The target was urease accessory protein UreE from Alphaproteobacteria, possibly a single domain of it. The site was an arginine-rich patch of strands and loops with an adjoining helix.

Target sequence: MRRAISHAKNGEWPISKAVDGVTLDYEARHRRRYRLRTHEGEDVLLDLAEAVAMADGDGLRLEDNSWLVVKAGQEDLIEIMTDNPRHLARVAWHLGNRHLPAAINANRILIRPDHVIESMVVGLDARTRHVTEAFQPEHGAYHEHRDTPLSSVS

Starting minibinder, 68 residues: MSEEEKLFDEIKKEMEKYGDHPKIRRLRDELENIRQFPPEYIVEELKSLFEDVKKAKKEIEEEERRRQ

In silico complex, binder last:
Amino acid sequence: MRRAISHAKNGEWPISKAVDGVTLDYEARHRRRYRLRTHEGEDVLLDLAEAVAMADGDGLRLEDNSWLVVKAGQEDLIEIMTDNPRHLARVAWHLGNRHLPAAINANRILIRPDHVIESMVVGLDARTRHVTEAFQPEHGAYHEHRDTPLSSVS
Amino acid sequence: MSEEEKLFDEIKKEMEKYGDHPKIRRLRDELENIRQFPPEYIVEELKSLFEDVKKAKKEIEEEERRRQ
């Protein structure tokens, strides 16, 4: 099993040199170590020195210096909508107070399915429905800090 | 019973206590993926996952206290 040993952000690696790709949902894009199945059907061990937040278009470098392109996979999400932006902002505040990943837009919020949180959101008089989309939530100010040593010392 | 089998069972038991909580669901998916790792990685990854389960339990309990 080949190992993917480093990560580069979209725009910071030569995408034309991708030899294969992986489609990853939100959970898999936040793993330091994970068994991946490539588009061509190869099993690859994701084996990064530290956890990263992988995004659509990022690159994974294999031990042989070849590249895989990361594609954000579609997954079941809950779309949250309200009749006005202030109401939506209050919902976002409640979600943030629970430290939940959320993709926040001007007219909707996306979260991963969770029946307890869905009940809370409906209790705030918001509307919900299931959608199938790529999940690209907001990052917290210290998002990378939780999984990265403070000093990055050897 | 092997150390691997004991760790799998122990981790599954701990996660069952929290049902469908998003933080625990993520860890269940990780548990099933670890089964497919090369054998030399499995026990150390299960130990790491078990620590993640303990951390998630603490975070869930803190969330529940804040809702009150």

All structures and binding outcomes here came from computational prediction, and none was measured experimentally.

In the starting model, the binder's second helix set Arg26 against target Glu27, Glu30 against target Arg31, and Asn33 and Gln36 against target Arg35. The following loop brought Phe37 and Pro38 to target Leu45, and the third helix brought Tyr41 and Glu45 to target Arg33. Each mutant was made from and compared with the working design, meaning the best sequence up to that point.

The first mutant, p.Arg26Met, was predicted to impair binding. The binder's arginine had rested against target Glu27, and with methionine the binder could not be placed reliably. Losing a positive charge beside an acidic residue may have mattered in this background.

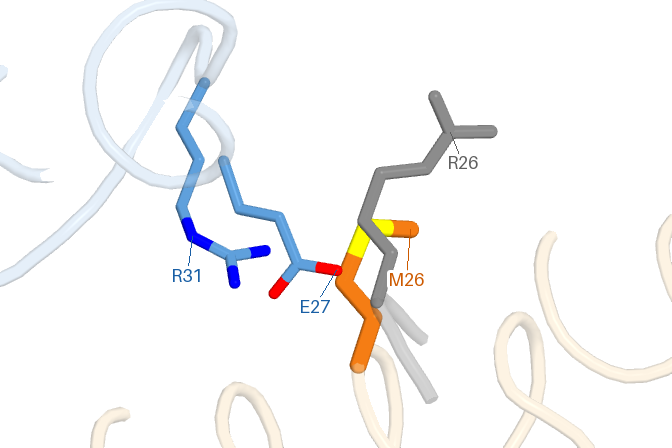
The p.Arg26Met replacement near target Glu27 and Arg31, with the old side chain gray, the new one orange and target residues blue. Throughout, dashed lines are the polar contacts of just the one model drawn; the text follows the consensus of the predictions, so the two can differ.

The combination p.Asp20Tyr + p.Phe37Tyr + p.Pro38Met also impaired predicted binding. Of these binder loop residues, Asp20 had no steady partner, Phe37 lay against target Arg33, Tyr34, Arg35 and Leu45, and Pro38 met target Met1 and Leu45. The mutant's placement was uncertain. Removing a rigid proline might have loosened the loop, but the effects could not be separated.

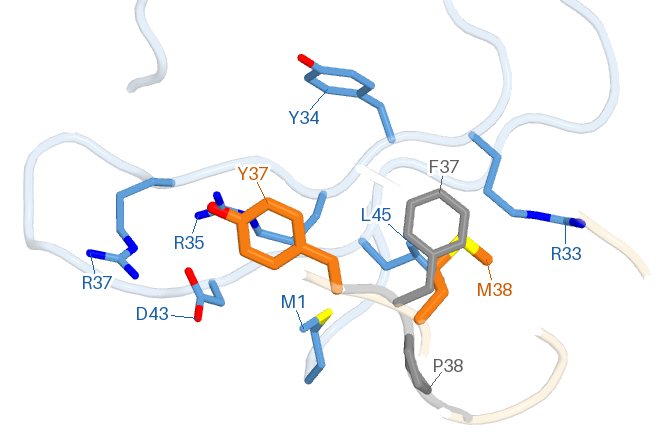
The p.Phe37Tyr + p.Pro38Met replacements laid onto the earlier pose, with target Met1, Arg33, Tyr34, Arg35 and Leu45.

With p.Arg26Lys, binding was predicted to be impaired. Lysine kept the positive charge that had faced target Glu27, yet no dependable complex emerged. Charge alone therefore seemed insufficient, and arginine's longer reach or broad guanidinium group may have helped.

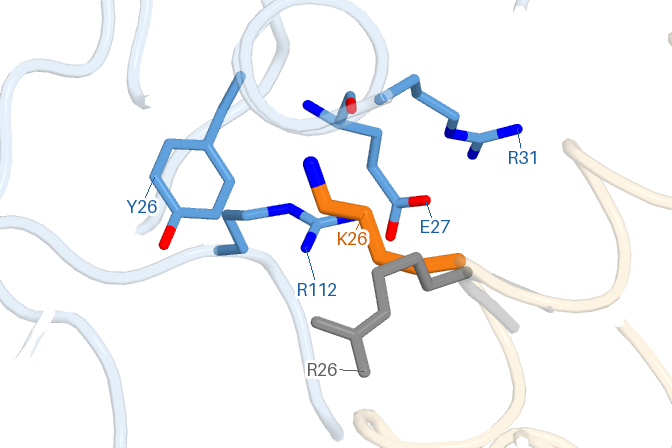
The p.Arg26Lys replacement laid onto the earlier pose, with target Tyr26, Glu27, Arg31 and Arg112.

The mutant p.Gln36Gly was predicted to improve binding and became the working design. At the end of the binder's second helix, glutamine had leaned on and hydrogen-bonded to target Arg35. Glycine only grazed target Met1 and Arg35, and the binder shifted. The lost contacts did not explain the gain, though glycine's small size and backbone freedom may have let neighbouring residues settle better.

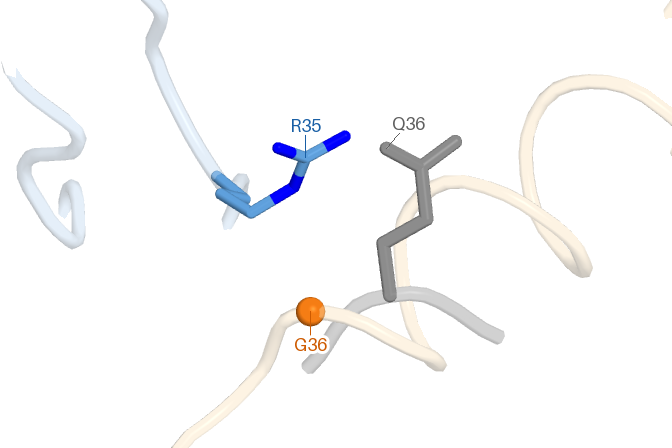
The p.Gln36Gly replacement beside target Arg35.

Predicted binding was greatly impaired by p.Phe37Leu + p.Tyr41Glu + p.Arg67Lys. Binder Phe37 and Tyr41 had both covered target Arg33 and Leu45, with Tyr41 also hydrogen-bonding to target Asp47, while binder Arg67 only brushed target Val116. The mutant had no well-defined position. Losing both rings and bringing a carboxylate near target Asp47 were plausible causes, neither tested alone here.

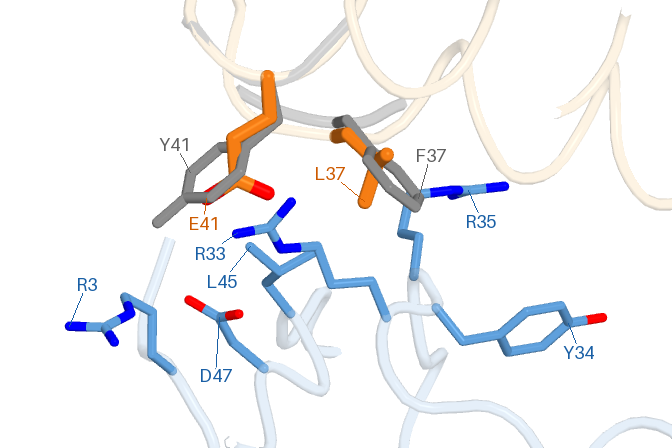
The p.Phe37Leu + p.Tyr41Glu replacements laid onto the earlier pose, with target Arg3, Arg33, Tyr34, Arg35, Leu45 and Asp47.

The mutant p.Phe37Gln + p.Glu44Trp + p.Glu45Trp was predicted to impair binding severely. Both glutamates, on the binder's third helix, had formed salt bridges with target Arg33. Bulky tryptophans removed those charges while a polar amide replaced the loop's aromatic ring, and the docking became unreliable. Any of these changes could have contributed.

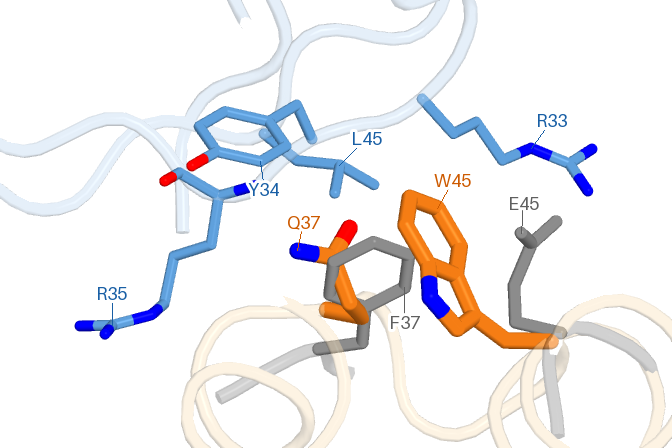
The p.Phe37Gln + p.Glu45Trp replacements laid onto the earlier pose, with target Arg33, Tyr34, Arg35 and Leu45.

On its own, p.Phe37Tyr left predicted binding about the same. Tyrosine kept the ring's contacts with target Arg33, Tyr34, Arg35 and Leu45 and added hydrogen bonds to the backbone of target Arg33 and Tyr34. Binder Asn33 also gained a backbone hydrogen bond to target Arg35. The new bonds may only have repaid the cost of taking a hydroxyl out of water. The working design kept phenylalanine.

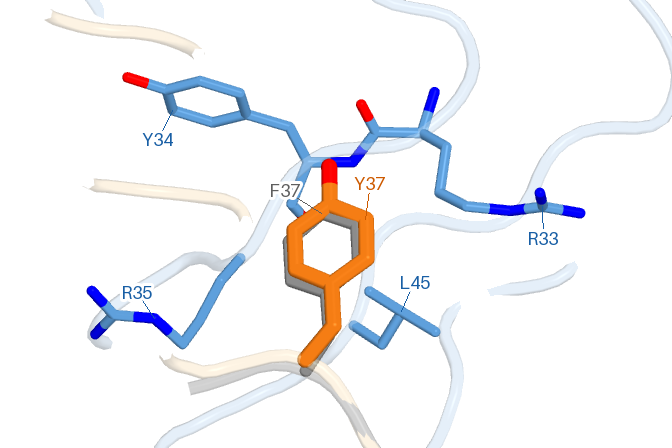
The p.Phe37Tyr replacement among target Arg33, Tyr34, Arg35 and Leu45.

For p.Asn33Val, the prediction was sharply impaired binding. This second-helix asparagine had nestled against target Tyr34 and Arg35 and hydrogen-bonded to the latter's backbone. Valine's branched side chain cannot make that bond, which may explain why no convincing complex was found.

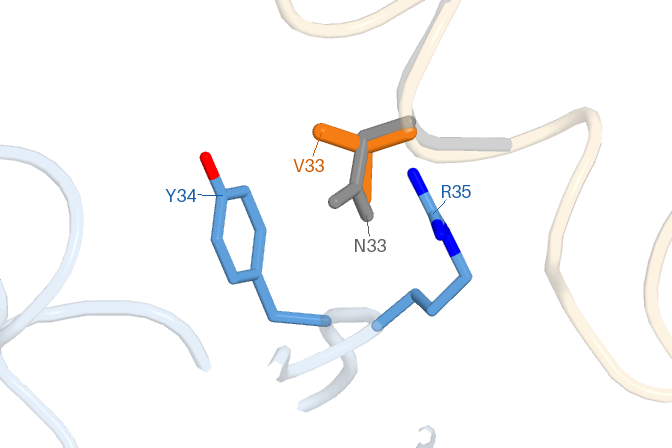
The p.Asn33Val replacement laid onto the earlier pose, with target Tyr34 and Arg35.

In the Gly36 background, p.Arg26Met was predicted to impair binding. The binder's arginine had touched target Glu27 while sitting near the like charge of target Arg31. Methionine kept the Glu27 contact, and the binder shifted. Any relief from repulsion apparently failed to make up for what arginine offered beside the glutamate.

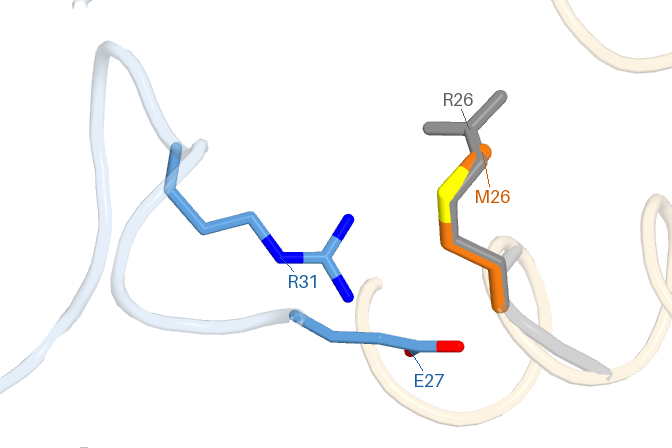
The p.Arg26Met replacement with target Glu27 and Arg31, the old binder laid onto the new pose.

The replacement p.Asn33Met greatly impaired modelled binding. Methionine, although flexible and well suited to helices, lacks asparagine's amide for bonding to the backbone of target Arg35, and the binder's position became uncertain. Together with valine, it suggested that hydrophobic bulk could not substitute for that polar contact.

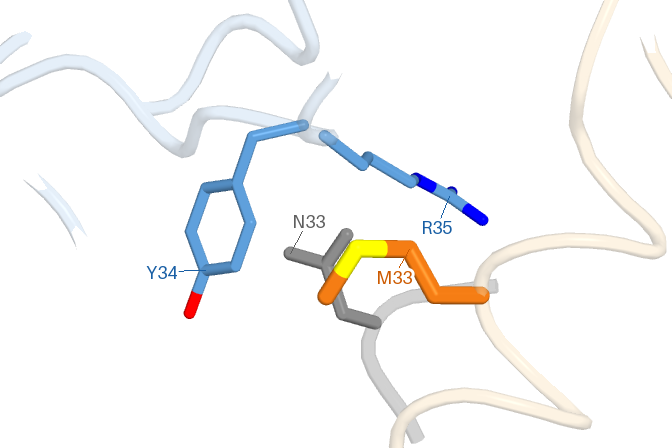
The p.Asn33Met replacement beside target Tyr34 and Arg35.

Next, p.Arg26Ala was predicted to impair binding. Alanine scarcely reached target Glu27, where arginine had made close contact, and the binder moved. As with methionine, removing the charge near target Arg31 brought no net benefit, so the Glu27 interaction seemed to count for more in this arrangement.

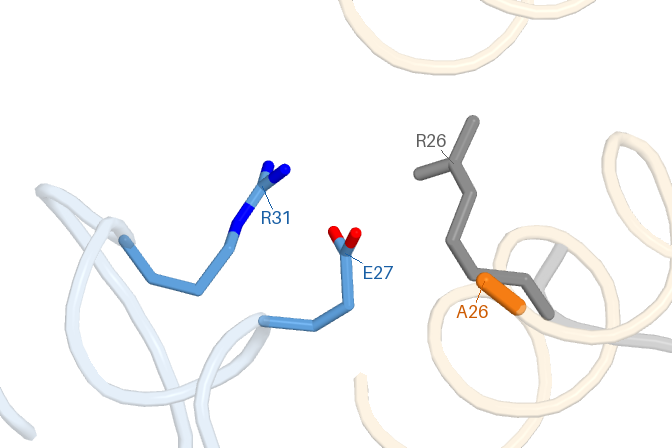
The p.Arg26Ala replacement with target Glu27 and Arg31.

The mutant p.Glu30Leu was predicted to improve binding greatly, and Leu30 joined Gly36 in the working design. The second-helix glutamate had lain along target Arg31 and formed a salt bridge with it. Leucine gave up the bridge but stayed against Arg31 and also reached target Tyr34. Nonpolar contact with the arginine's stem and the tyrosine ring was probably worth more than that charge pair.

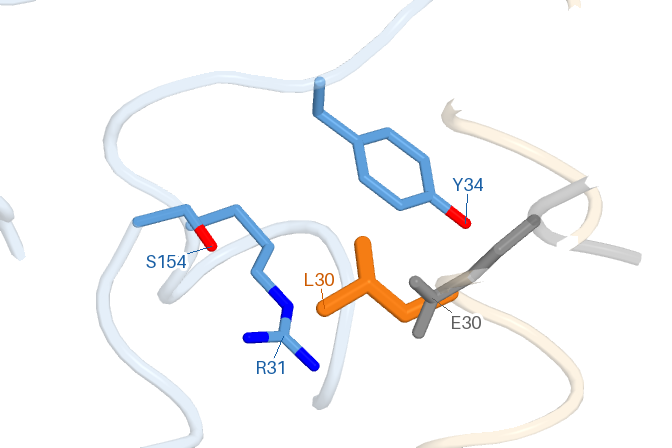
The p.Glu30Leu replacement with target Arg31, Tyr34 and Ser154.

Predicted binding was essentially unchanged by p.Glu45Ser. The binder's glutamate had been salt-bridged to target Arg33, which the short serine hardly touched. The bridge appeared dispensable, perhaps because binder Glu44 paired with the same arginine. The working design stayed as it was.

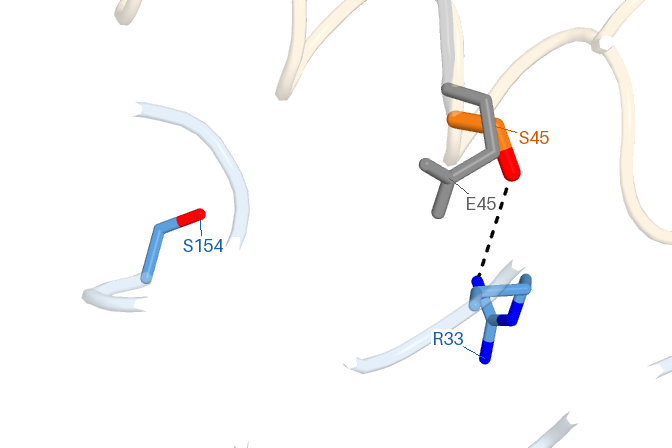
The p.Glu45Ser replacement with target Arg33 and Ser154.

Together, p.Asn33Asp + p.Glu44Tyr + p.Arg67Ser were predicted to impair binding heavily. They changed the binder residues that had hydrogen-bonded to the backbone of target Arg35, paired with target Arg33 and skimmed target Val116, respectively, and no trustworthy placement remained. Aspartate resembles asparagine in shape but lacks its hydrogen-bond donor. That fitted the other results at position 33, although losing Glu44 could also have mattered.

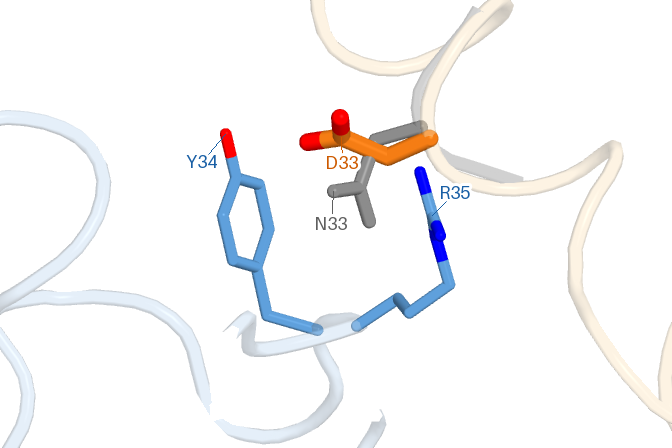
The p.Asn33Asp replacement laid onto the earlier pose, with target Tyr34 and Arg35.

With p.Tyr41Asn, computed binding was greatly impaired. The third-helix tyrosine had spanned target Arg33 and Leu45 and hydrogen-bonded to target Asp47. Asparagine was probably too short and too polar to do the same, and the model could not settle on a bound arrangement.

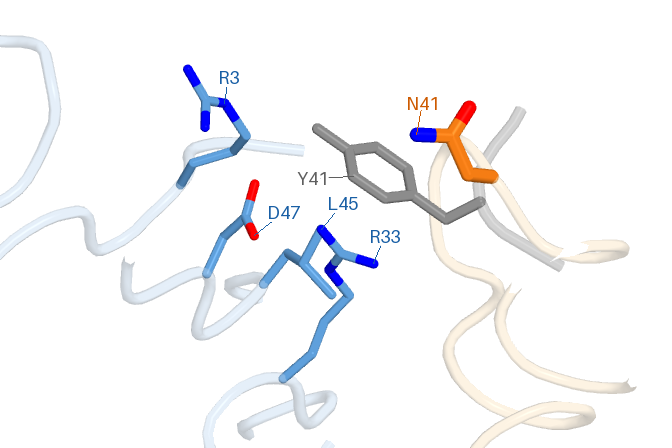
The p.Tyr41Asn replacement laid onto the earlier pose, with target Arg3, Arg33, Leu45 and Asp47.

At the same position, p.Tyr41Gln was predicted to impair binding, though less drastically. Glutamine retained only glancing contact with target Arg33, Leu45 and Asp47. Its extra methylene may have recovered some reach, but neither amide supplied the broad face of a ring.

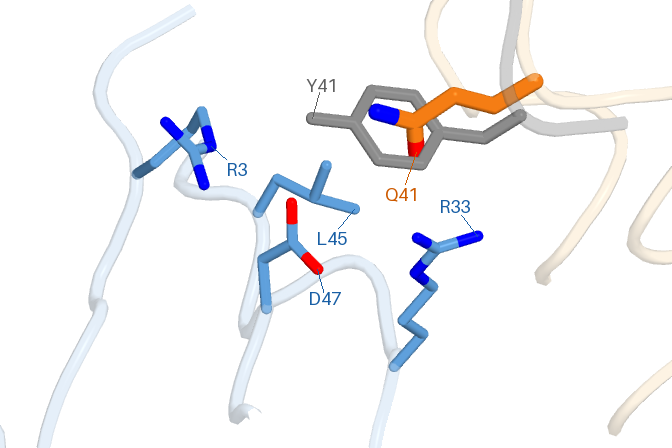
The p.Tyr41Gln replacement among target Arg3, Arg33, Leu45 and Asp47.

In the design carrying Leu30 and Gly36, p.Arg26Met made little difference to predicted binding and was not kept. Here binder Arg26 had lain against the like-charged target Arg112 instead of Glu27, whereas methionine contacted target Glu27. With arginine no longer beside an acidic partner, there was presumably less to lose.

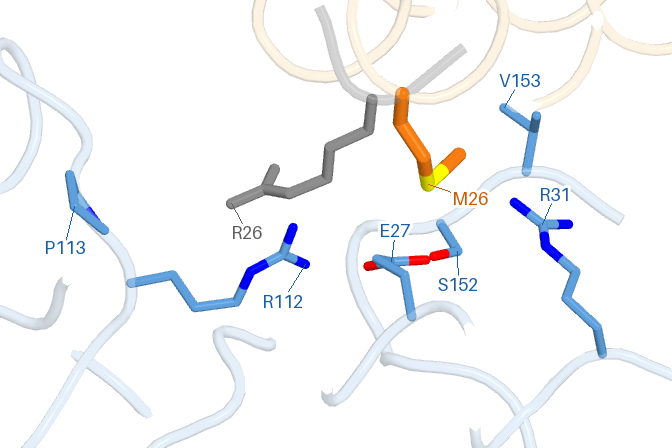
The p.Arg26Met replacement with target residues including Glu27, Arg31, Arg112 and Pro113.

The mutant p.Leu30Glu + p.Glu45Ser + p.Phe50Leu was predicted to improve binding and became the working design. The binder adopted a different pose. Where Leu30 had met target Arg31 and Tyr34, the restored glutamate lay against target Arg31 and Arg33, salt-bridged to Arg33 and hydrogen-bonded to the backbone of target Arg32. Binder Ser45 gave up the former bridge to Arg33, and third-helix position 50 had no steady target contact before or after. Glu30 may have taken over the pairing with Arg33, and Leu50 may have altered the binder's own packing, but no single replacement could be credited.

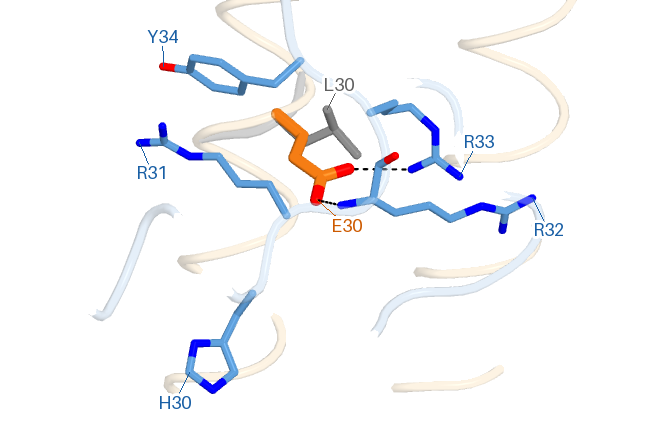
The p.Leu30Glu replacement with target His30, Arg31, Arg32, Arg33 and Tyr34, the old binder laid onto the new pose.

This last mutant was the best overall. It differed from the start by p.Gln36Gly + p.Glu45Ser + p.Phe50Leu, had a confidently modelled interface, and was predicted to bind far better.

Final sequence: MSEEEKLFDEIKKEMEKYGDHPKIRRLRDELENIRGFPPEYIVESLKSLLEDVKKAKKEIEEEERRRQ

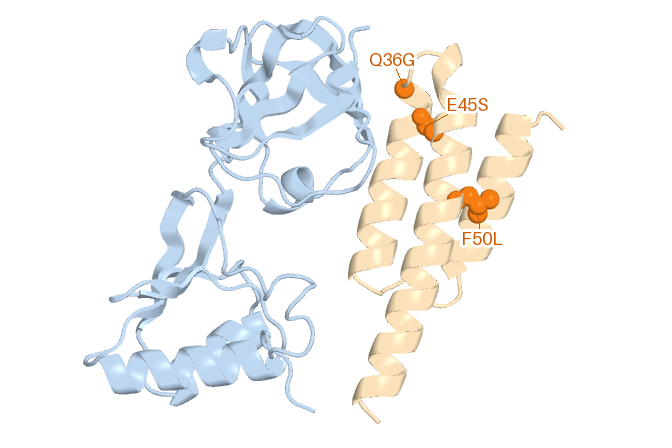
The whole final complex, with the target pale blue, the binder pale orange and side chains that differ from the start as orange spheres.

Overall, the predictions favored a binder that engaged the target strand from Arg33 to Arg35, and nearby Leu45, with an amide and aromatic rings. That meant asparagine at binder position 33 to bond to the backbone of target Arg35, phenylalanine or tyrosine at 37 to cover the strand, and tyrosine at 41, which finally lay against target Arg3 and Leu45. Glycine was preferred to glutamine at 36, where its backbone ended up hydrogen-bonded to target Arg35.

Around that core, the favored pose matched charges. Binder Arg26 paired with target Glu27, binder Asp29 with target Arg31, binder Glu30 with target Arg33, and binder Asp52 with target Arg32 and Arg33. These outer preferences depended on context: position 30 favored leucine in one pose and accommodated glutamate in another, while serine sufficed at 45. The predictions argued against hydrophobic side chains at binder position 33, amides at 41, combinations that removed the ring at 37, and replacing Arg26 while it faced target Glu27.